# Tuning a minibinder against bacterial ribonuclease P protein

The starting design is a 76-residue helical minibinder. Its target is the protein component of bacterial ribonuclease P, an enzyme that processes precursor tRNA.

Target sequence: MSQQSFTRNDRLRNQAEIRLALREGKKRSFPELVFYRLDNDLGHARIGFAVSRKVGKAVYRNRLKRRLREAFRLSAGRYLPYDLMVVARPAARDAAYSVLRGRLDSVLR

Starting design: NEEEERQERFIELLYSLVSSYGVDEERHERAERELGEMGYSEEEIDDLLAIAENFLEESGNPEAFEEFARELYKAV

In silico complex, binder last:
Amino acid sequence: MSQQSFTRNDRLRNQAEIRLALREGKKRSFPELVFYRLDNDLGHARIGFAVSRKVGKAVYRNRLKRRLREAFRLSAGRYLPYDLMVVARPAARDAAYSVLRGRLDSVLR
Amino acid sequence: NEEEERQERFIELLYSLVSSYGVDEERHERAERELGEMGYSEEEIDDLLAIAENFLEESGNPEAFEEFARELYKAV
Repeated sequence: MSQQSFTRNDRLRNQAEIRLALREGKKRSFPELVFYRLDNDLGHARIGFAVSRKVGKAVYRNRLKRRLREAFRLSAGRYLPYDLMVVARPAARDAAYSVLRGRLDSVLR
Repeated sequence: NEEEERQERFIELLYSLVSSYGVDEERHERAERELGEMGYSEEEIDDLLAIAENFLEESGNPEAFEEFARELYKAV
């Protein structure tokens, strides 16, 4: 498995699956991020993002998504069978990577 | 009934929230205020905006917004 890539198999993009995670997933809230975690049958995790426009312009939102994808890619929890929907709040914009990574690791276990 | 009326109001306000952001500040602020009156915190309203925007960006089918919002109401 490539440790340097975030692939289509890592993405939670299907709208019905996103709705299911939002409706039935376990919610965990932090100042920077809200997570909705739902078990899946895939043998690996998938991650989707909703980033508030209050985070900033598109360049800042895309940078935040890249940082979160990197944290997911490096997480041991990426092998766990969870669909994870992440809602990023404005506080995530300026949060240290270690904070974002720590939040992610805490919900992917 | 009252729960159905609350759900329909949520759907209307969520649409208003998403469609007004960056376009009509007065309508956006009114949608935020009314969602607050329904019991959603400012942080939760920001989350709703992000979730709804992601739906519109990813679905390619904005006509399904009402069904999406109806299901979202049950989740939040």

Binder helix 3 supplies most of the interface. Its Ala50, Ile51 and Asn54 cover a patch formed by target Leu22, Ala50, Ser52 and Val87, while acidic side chains pair with target Arg13, Arg53, Lys54 and Arg89. Binder helix 4 lies against target Arg19 and Arg23, and binder Val18 and Tyr21 meet target Arg53.

All structures and effects here come from comparing computed models, not from measurement. Substitutions are always in the binder, and target residues are labelled as such.

## 1. Asp47 to Gly, Glu71 to Ala

Asp47 in helix 3 touches target Val87 and pairs with target Arg89. Glu71 in helix 4 touches target Arg19 and pairs with target Arg23. The substitutions are predicted to make the binder far less sticky, and both are dropped. No reliable bound arrangement emerges. Losing salt bridges on both helices is a plausible cause, and glycine may also loosen helix 3.

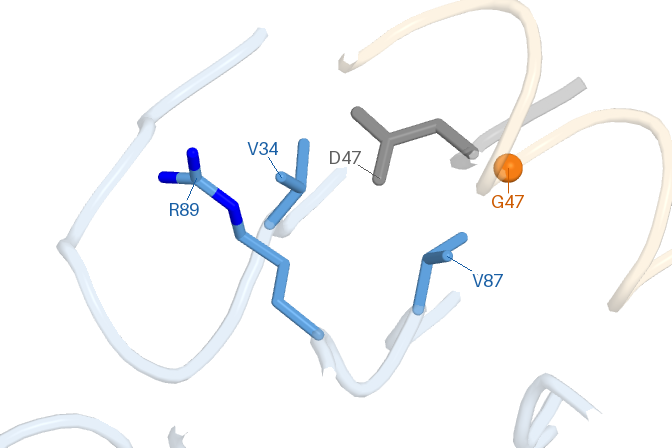
Asp47 to Gly, with the old side chain gray, the new residue orange, and target Val34, Val87 and Arg89 blue. Throughout, dashed lines are the polar contacts of just the one model drawn; the description keeps to bonds found in a majority of the models.

## 2. Ala75 to Arg

Ala75 in helix 4 rests against target Arg23. The modelled association seems to hold without improving, so alanine stays. Arginine finds no stable partner, perhaps because this surface is already positive, and binder Glu58 loses its salt bridge to target Arg13.

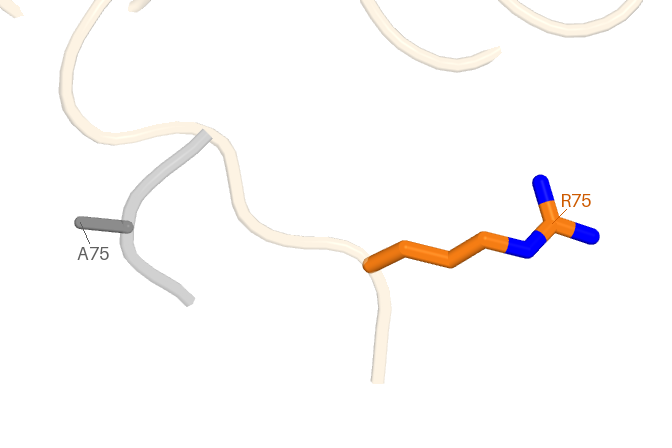
Ala75 to Arg, with the old binder overlaid on the new pose and no target residue near enough to draw.

## 3. Glu32 to Asp, Ile51 to Val

Glu32 in helix 2 pairs with target Lys54, and Ile51 in helix 3 nestles against target Leu22 and Val87. The predicted interaction is greatly weakened, and the mutant is set aside. The binder cannot be placed with confidence. Both side chains shorten, so lost reach at either site could be responsible.

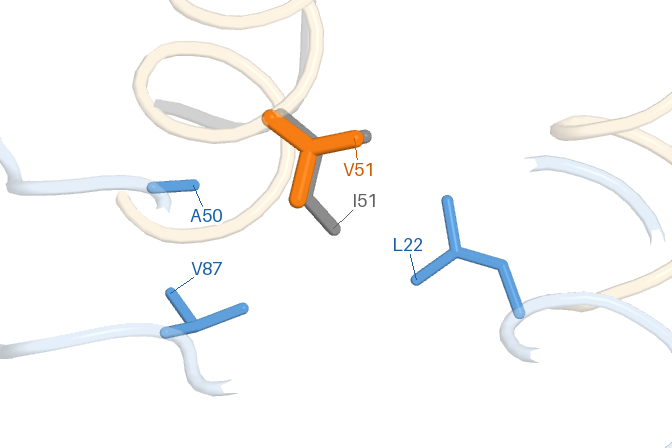
Ile51 to Val, with target Leu22, Ala50 and Val87.

## 4. Glu32 to Asn

Glu32, a partner of target Lys54, now changes alone. The substitution is about neutral for predicted affinity and is not kept. Asn32 makes no lasting contact, which suggests that this salt bridge is dispensable.

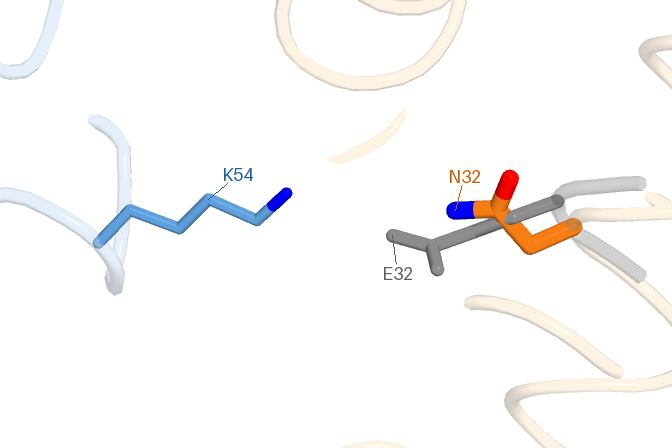
Glu32 to Asn, with target Lys54.

## 5. Glu43 to Asn

Glu43 in helix 3 forms a salt bridge with target Arg89. Computed binding is better than that of the starting design, making this the best design so far. Asn43 still lies against target Arg89, and binder Leu49 gains contact with target Lys54. With binder Asp47 already pairing with that arginine, a smaller neutral neighbour may let the helix settle better.

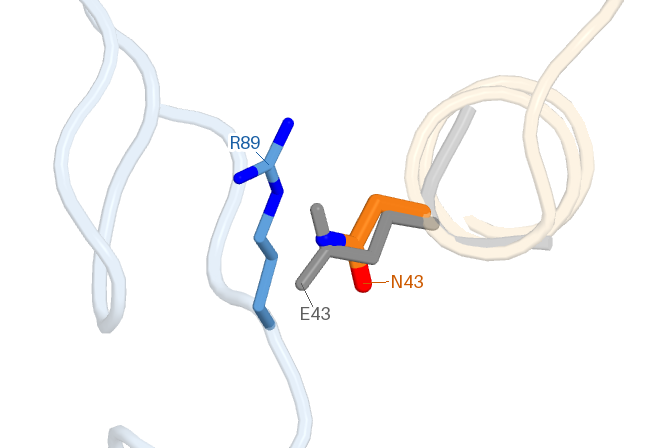
Glu43 to Asn, with target Arg89.

## 6. Glu32 to Asp, Phe68 to Leu

Glu32 pairs with target Lys54, while Phe68 in helix 4 leans on target Arg19. Predicted engagement is reduced, and neither substitution is kept. Both new residues only graze the target. Binder Ser59 gains a hydrogen bond to target Gln15, but binder Val18, Glu58 and Ala75 lose contacts. This suggests a broader shift, which either substitution could cause.

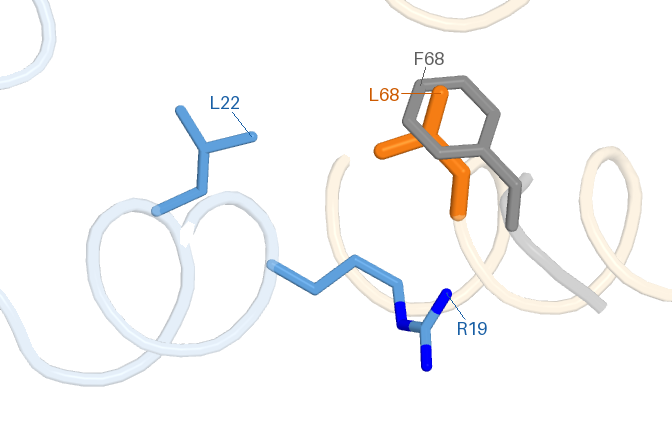
Phe68 to Leu, with target Arg19 and Leu22.

## 7. Leu49 to Gln, Glu67 to Ser

Leu49 in helix 3 touches target Lys54, and Glu67 in helix 4 has no regular target partner. Together the substitutions make the modelled binder stickier, and both carry forward. Gln49 keeps the lysine contact, Ser67 stays unengaged, and binder Asp46 now meets target Pro90. A polar amide may suit the lysine better, though neither substitution is isolated.

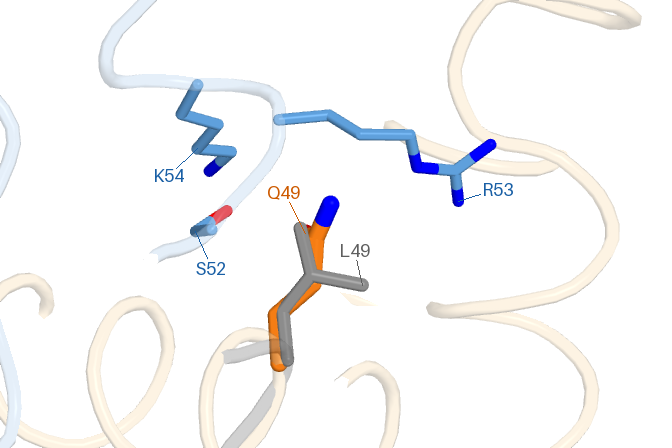
Leu49 to Gln, with target Ser52, Arg53 and Lys54.

## 8. Ala52 to Gly, Phe55 to Asn

In helix 3, Ala52 has no consistent target contact and Phe55 rests on target Gln15. The predicted association seems unchanged, so the best design so far stands. Asn55 both touches and hydrogen-bonds to target Gln15, possibly compensating for the lost ring.

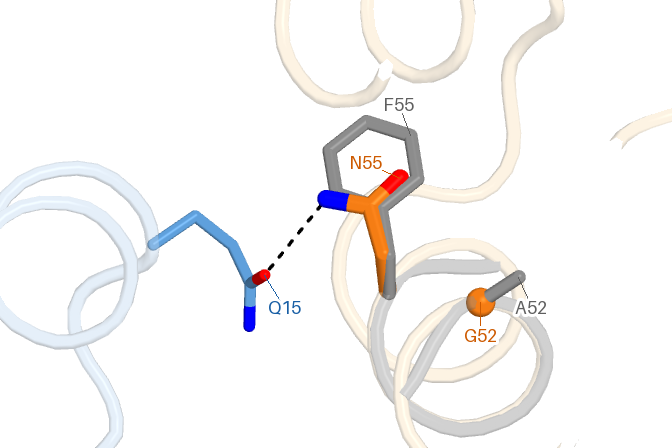
Phe55 to Asn and Ala52 to Gly, with target Gln15.

## 9. His28 to Glu, Glu58 to Tyr

His28 in helix 2 brushes target Lys54, and Glu58 in helix 3 pairs with target Arg13. In this mutant the computed interaction is much weaker, and both substitutions are discarded. With no trustworthy pose, contacts cannot explain the result. Tyrosine might crowd its site, or another acid might disturb the already acidic helix 2.

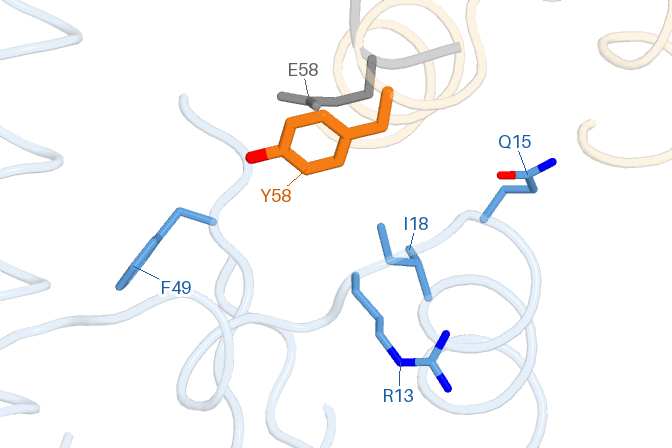
Glu58 to Tyr, with target Arg13, Gln15, Ile18 and Phe49.

## 10. Glu32 to Tyr, Glu53 to Asp

Glu32 pairs with target Lys54. Glu53 in helix 3 holds target Arg53 through packing, a salt bridge and a hydrogen bond to its backbone. The substitutions reduce predicted affinity and are dropped. Tyr32 only skims the lysine, and binder Asp46 leaves target Pro90. Asp53 keeps the packing and salt bridge but loses the backbone bond, probably because it is too short.

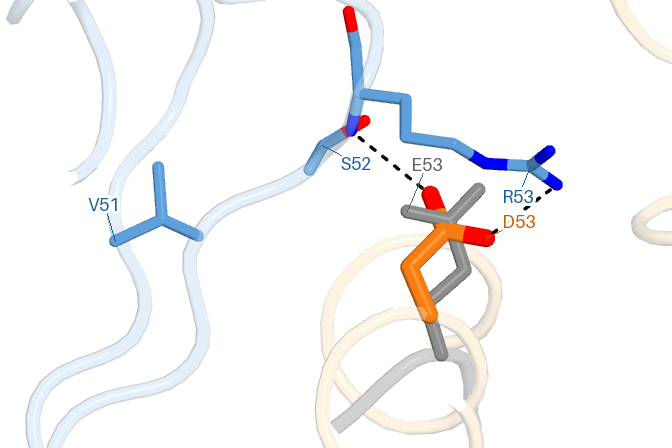
Glu53 to Asp, with target Val51, Ser52 and Arg53.

## 11. Ala75 to Met

Ala75 offers target Arg23 just a methyl group. Expected binding is better than that of the best design so far, and methionine is adopted. It reaches target Leu22 and Arg23, while binder Asn54 gains a hydrogen bond to the backbone of target Phe49 and binder Glu71 a salt bridge to target Arg19. Since arginine brings no gain here, nonpolar reach seems to matter more than length alone.

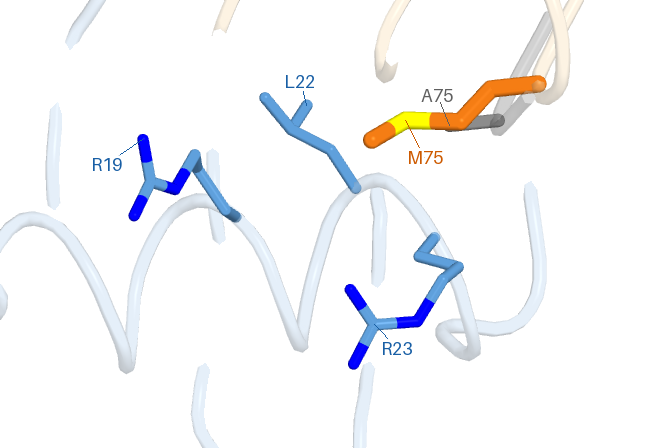
Ala75 to Met, with target Arg19, Leu22 and Arg23.

## 12. Asp46 to Glu

Asp46 in helix 3 pairs with target Lys54 and touches target Pro90. Modelled engagement falls, so aspartate stays. Glu46 retains the proline contact but loses the salt bridge, suggesting that the extra methylene misplaces the charge.

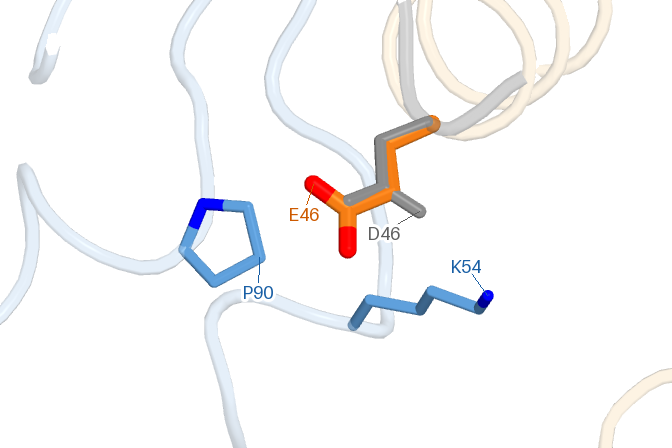
Asp46 to Glu, with target Lys54 and Pro90.

## 13. Tyr21 to Leu

The loop residue Tyr21 lies against target Arg53 and Lys54, and its backbone hydrogen-bonds to that arginine. Leucine is predicted to leave the binder less sticky and is not kept. It touches both residues but loses the hydrogen bond, so the ring may help position the loop.

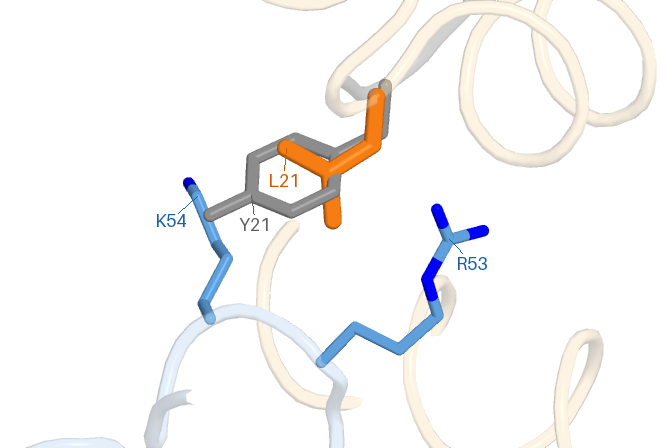
Tyr21 to Leu, with target Arg53 and Lys54.

## 14. Glu42 to Gln, Glu58 to Gln

In helix 3, Glu42 has no settled target contact, and Glu58 by now only grazes target Arg13 and Gln15. The computed association seems to improve, and both substitutions carry forward. Gln42 brushes target Lys54, and Gln58 rests against target Gln15. Neutral amides may suit sites where an acid lacks a firm partner, although the credit cannot be divided.

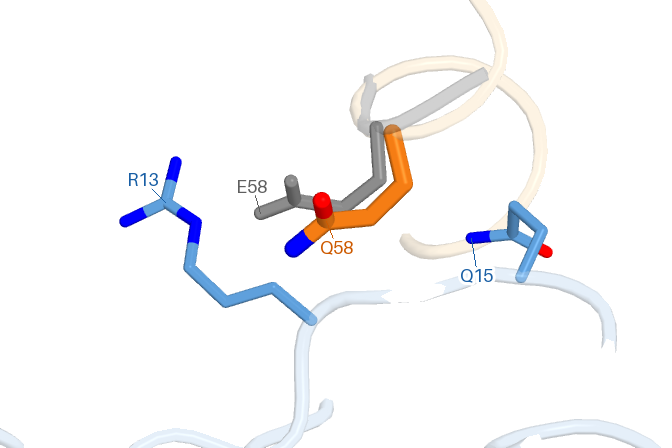
Glu58 to Gln, with target Arg13 and Gln15.

## 15. Tyr21 to Val, Phe55 to Thr

Tyr21 engages target Arg53 and Lys54, and Phe55 covers target Gln15. The predicted interaction is weakened, and the mutant is dropped. Val21 keeps only its packing against the arginine, and Thr55 hardly reaches the glutamine. Contacts elsewhere are both gained and lost. As with leucine, the loop's backbone bond disappears, a likely contributor.

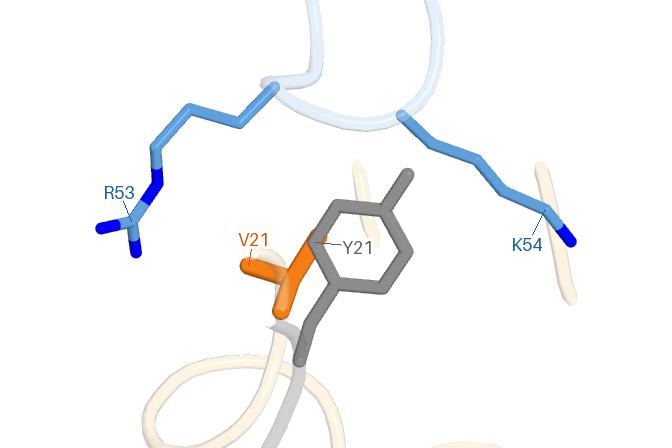
Tyr21 to Val, with target Arg53 and Lys54.

## 16. Leu48 to Tyr, Glu71 to Asp

Leu48 in helix 3 has no stable target contact, whereas Glu71 pairs with both target Arg19 and Arg23. The substitutions lower modelled affinity, and neither is kept. Asp71 pairs only with target Arg19, apparently lacking the reach for both. Tyr48 remains unengaged but could affect the fold.

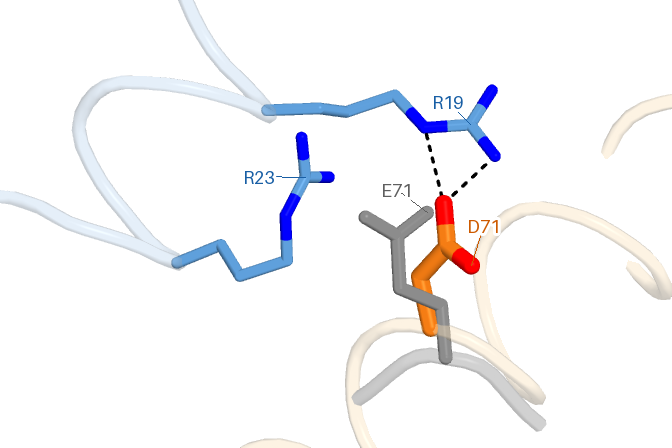
Glu71 to Asp, with target Arg19 and Arg23.

## 17. Glu53 to His, Glu71 to Ile

Glu53 pairs with target Arg53, and Glu71 with target Arg19 and Arg23. Predicted binding is worse than that of the best design so far, so both glutamates stay. The new residues touch the same arginines without salt bridges. Neighbouring contacts rearrange, and binder positions 21 and 53 lose their hydrogen bonds to target Arg53. Packing alone seems a poor replacement for charge pairing.

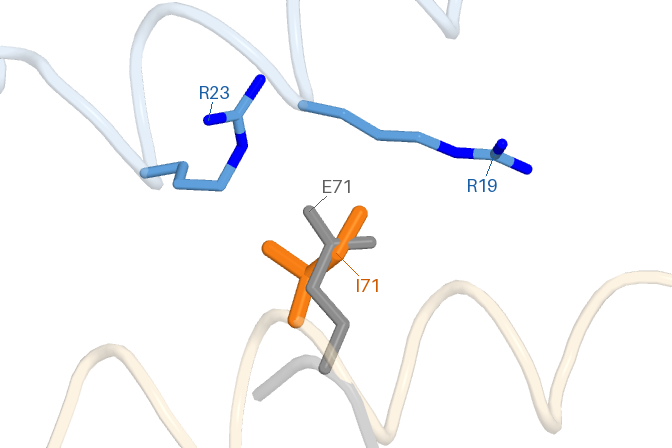
Glu71 to Ile, with target Arg19 and Arg23.

## 18. Asn43 to Arg, Glu71 to Asp

Asn43 lies against target Arg89, and Glu71 spans target Arg19 and Arg23. Computed engagement is reduced, and both substitutions are dropped. Arg43 keeps its contact but puts like charges together, and Asp71 again misses target Arg23. Either could outweigh a new hydrogen bond from binder Ser67 to target Arg19. Binder Asp46 also loses target Pro90.

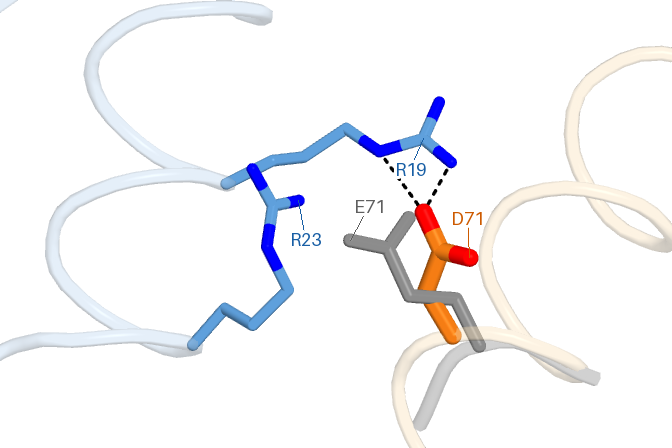
Glu71 to Asp, shown with target Arg19 and Arg23.

## What this target wants from a binder

The overall best is mutant 14, which carries Glu42 to Gln, Glu43 to Asn, Leu49 to Gln, Glu58 to Gln, Glu67 to Ser and Ala75 to Met. Its interface is confidently modelled, and its predicted binding is far better than at the start.

Final design: NEEEERQERFIELLYSLVSSYGVDEERHERAERELGEMGYSQNEIDDLQAIAENFLEQSGNPEAFESFARELYKMV

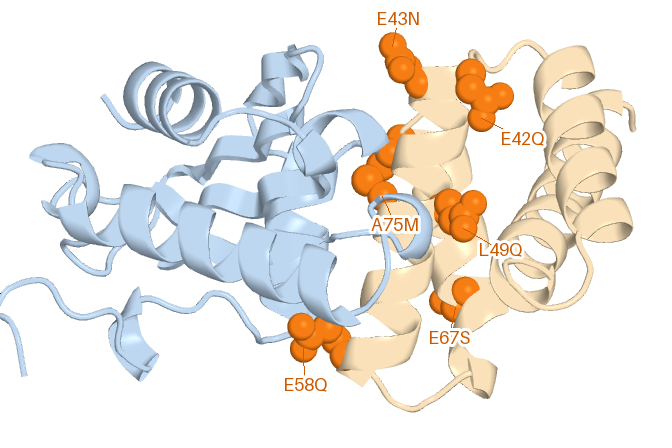
The final complex, with the target pale blue, the binder pale orange and side chains that differ from the start as orange spheres.

The predictions favor acids of the proper length facing the target's basic residues: binder Asp46 for target Lys54 and, on the evidence of paired substitutions, Asp47 for target Arg89, Glu53 for target Arg53, and Glu71 for target Arg19 and Arg23. Negative charge is not needed everywhere. The salt bridge from binder Glu32 appears optional, and the best design has neutral polar residues at 42, 43, 49, 58 and 67, with only Asn43 tested alone.

For packing, the models favor binder Tyr21 against target Arg53 and Lys54, and a long nonpolar side chain at binder position 75 against target Leu22 and Arg23. Less directly, they support keeping binder Ile51 and Phe68. They argue against resizing or removing the key acids and replacing the loop tyrosine with a smaller aliphatic residue. More tentatively, they disfavor a positive charge beside target Arg89 or a bulky ring at binder position 58.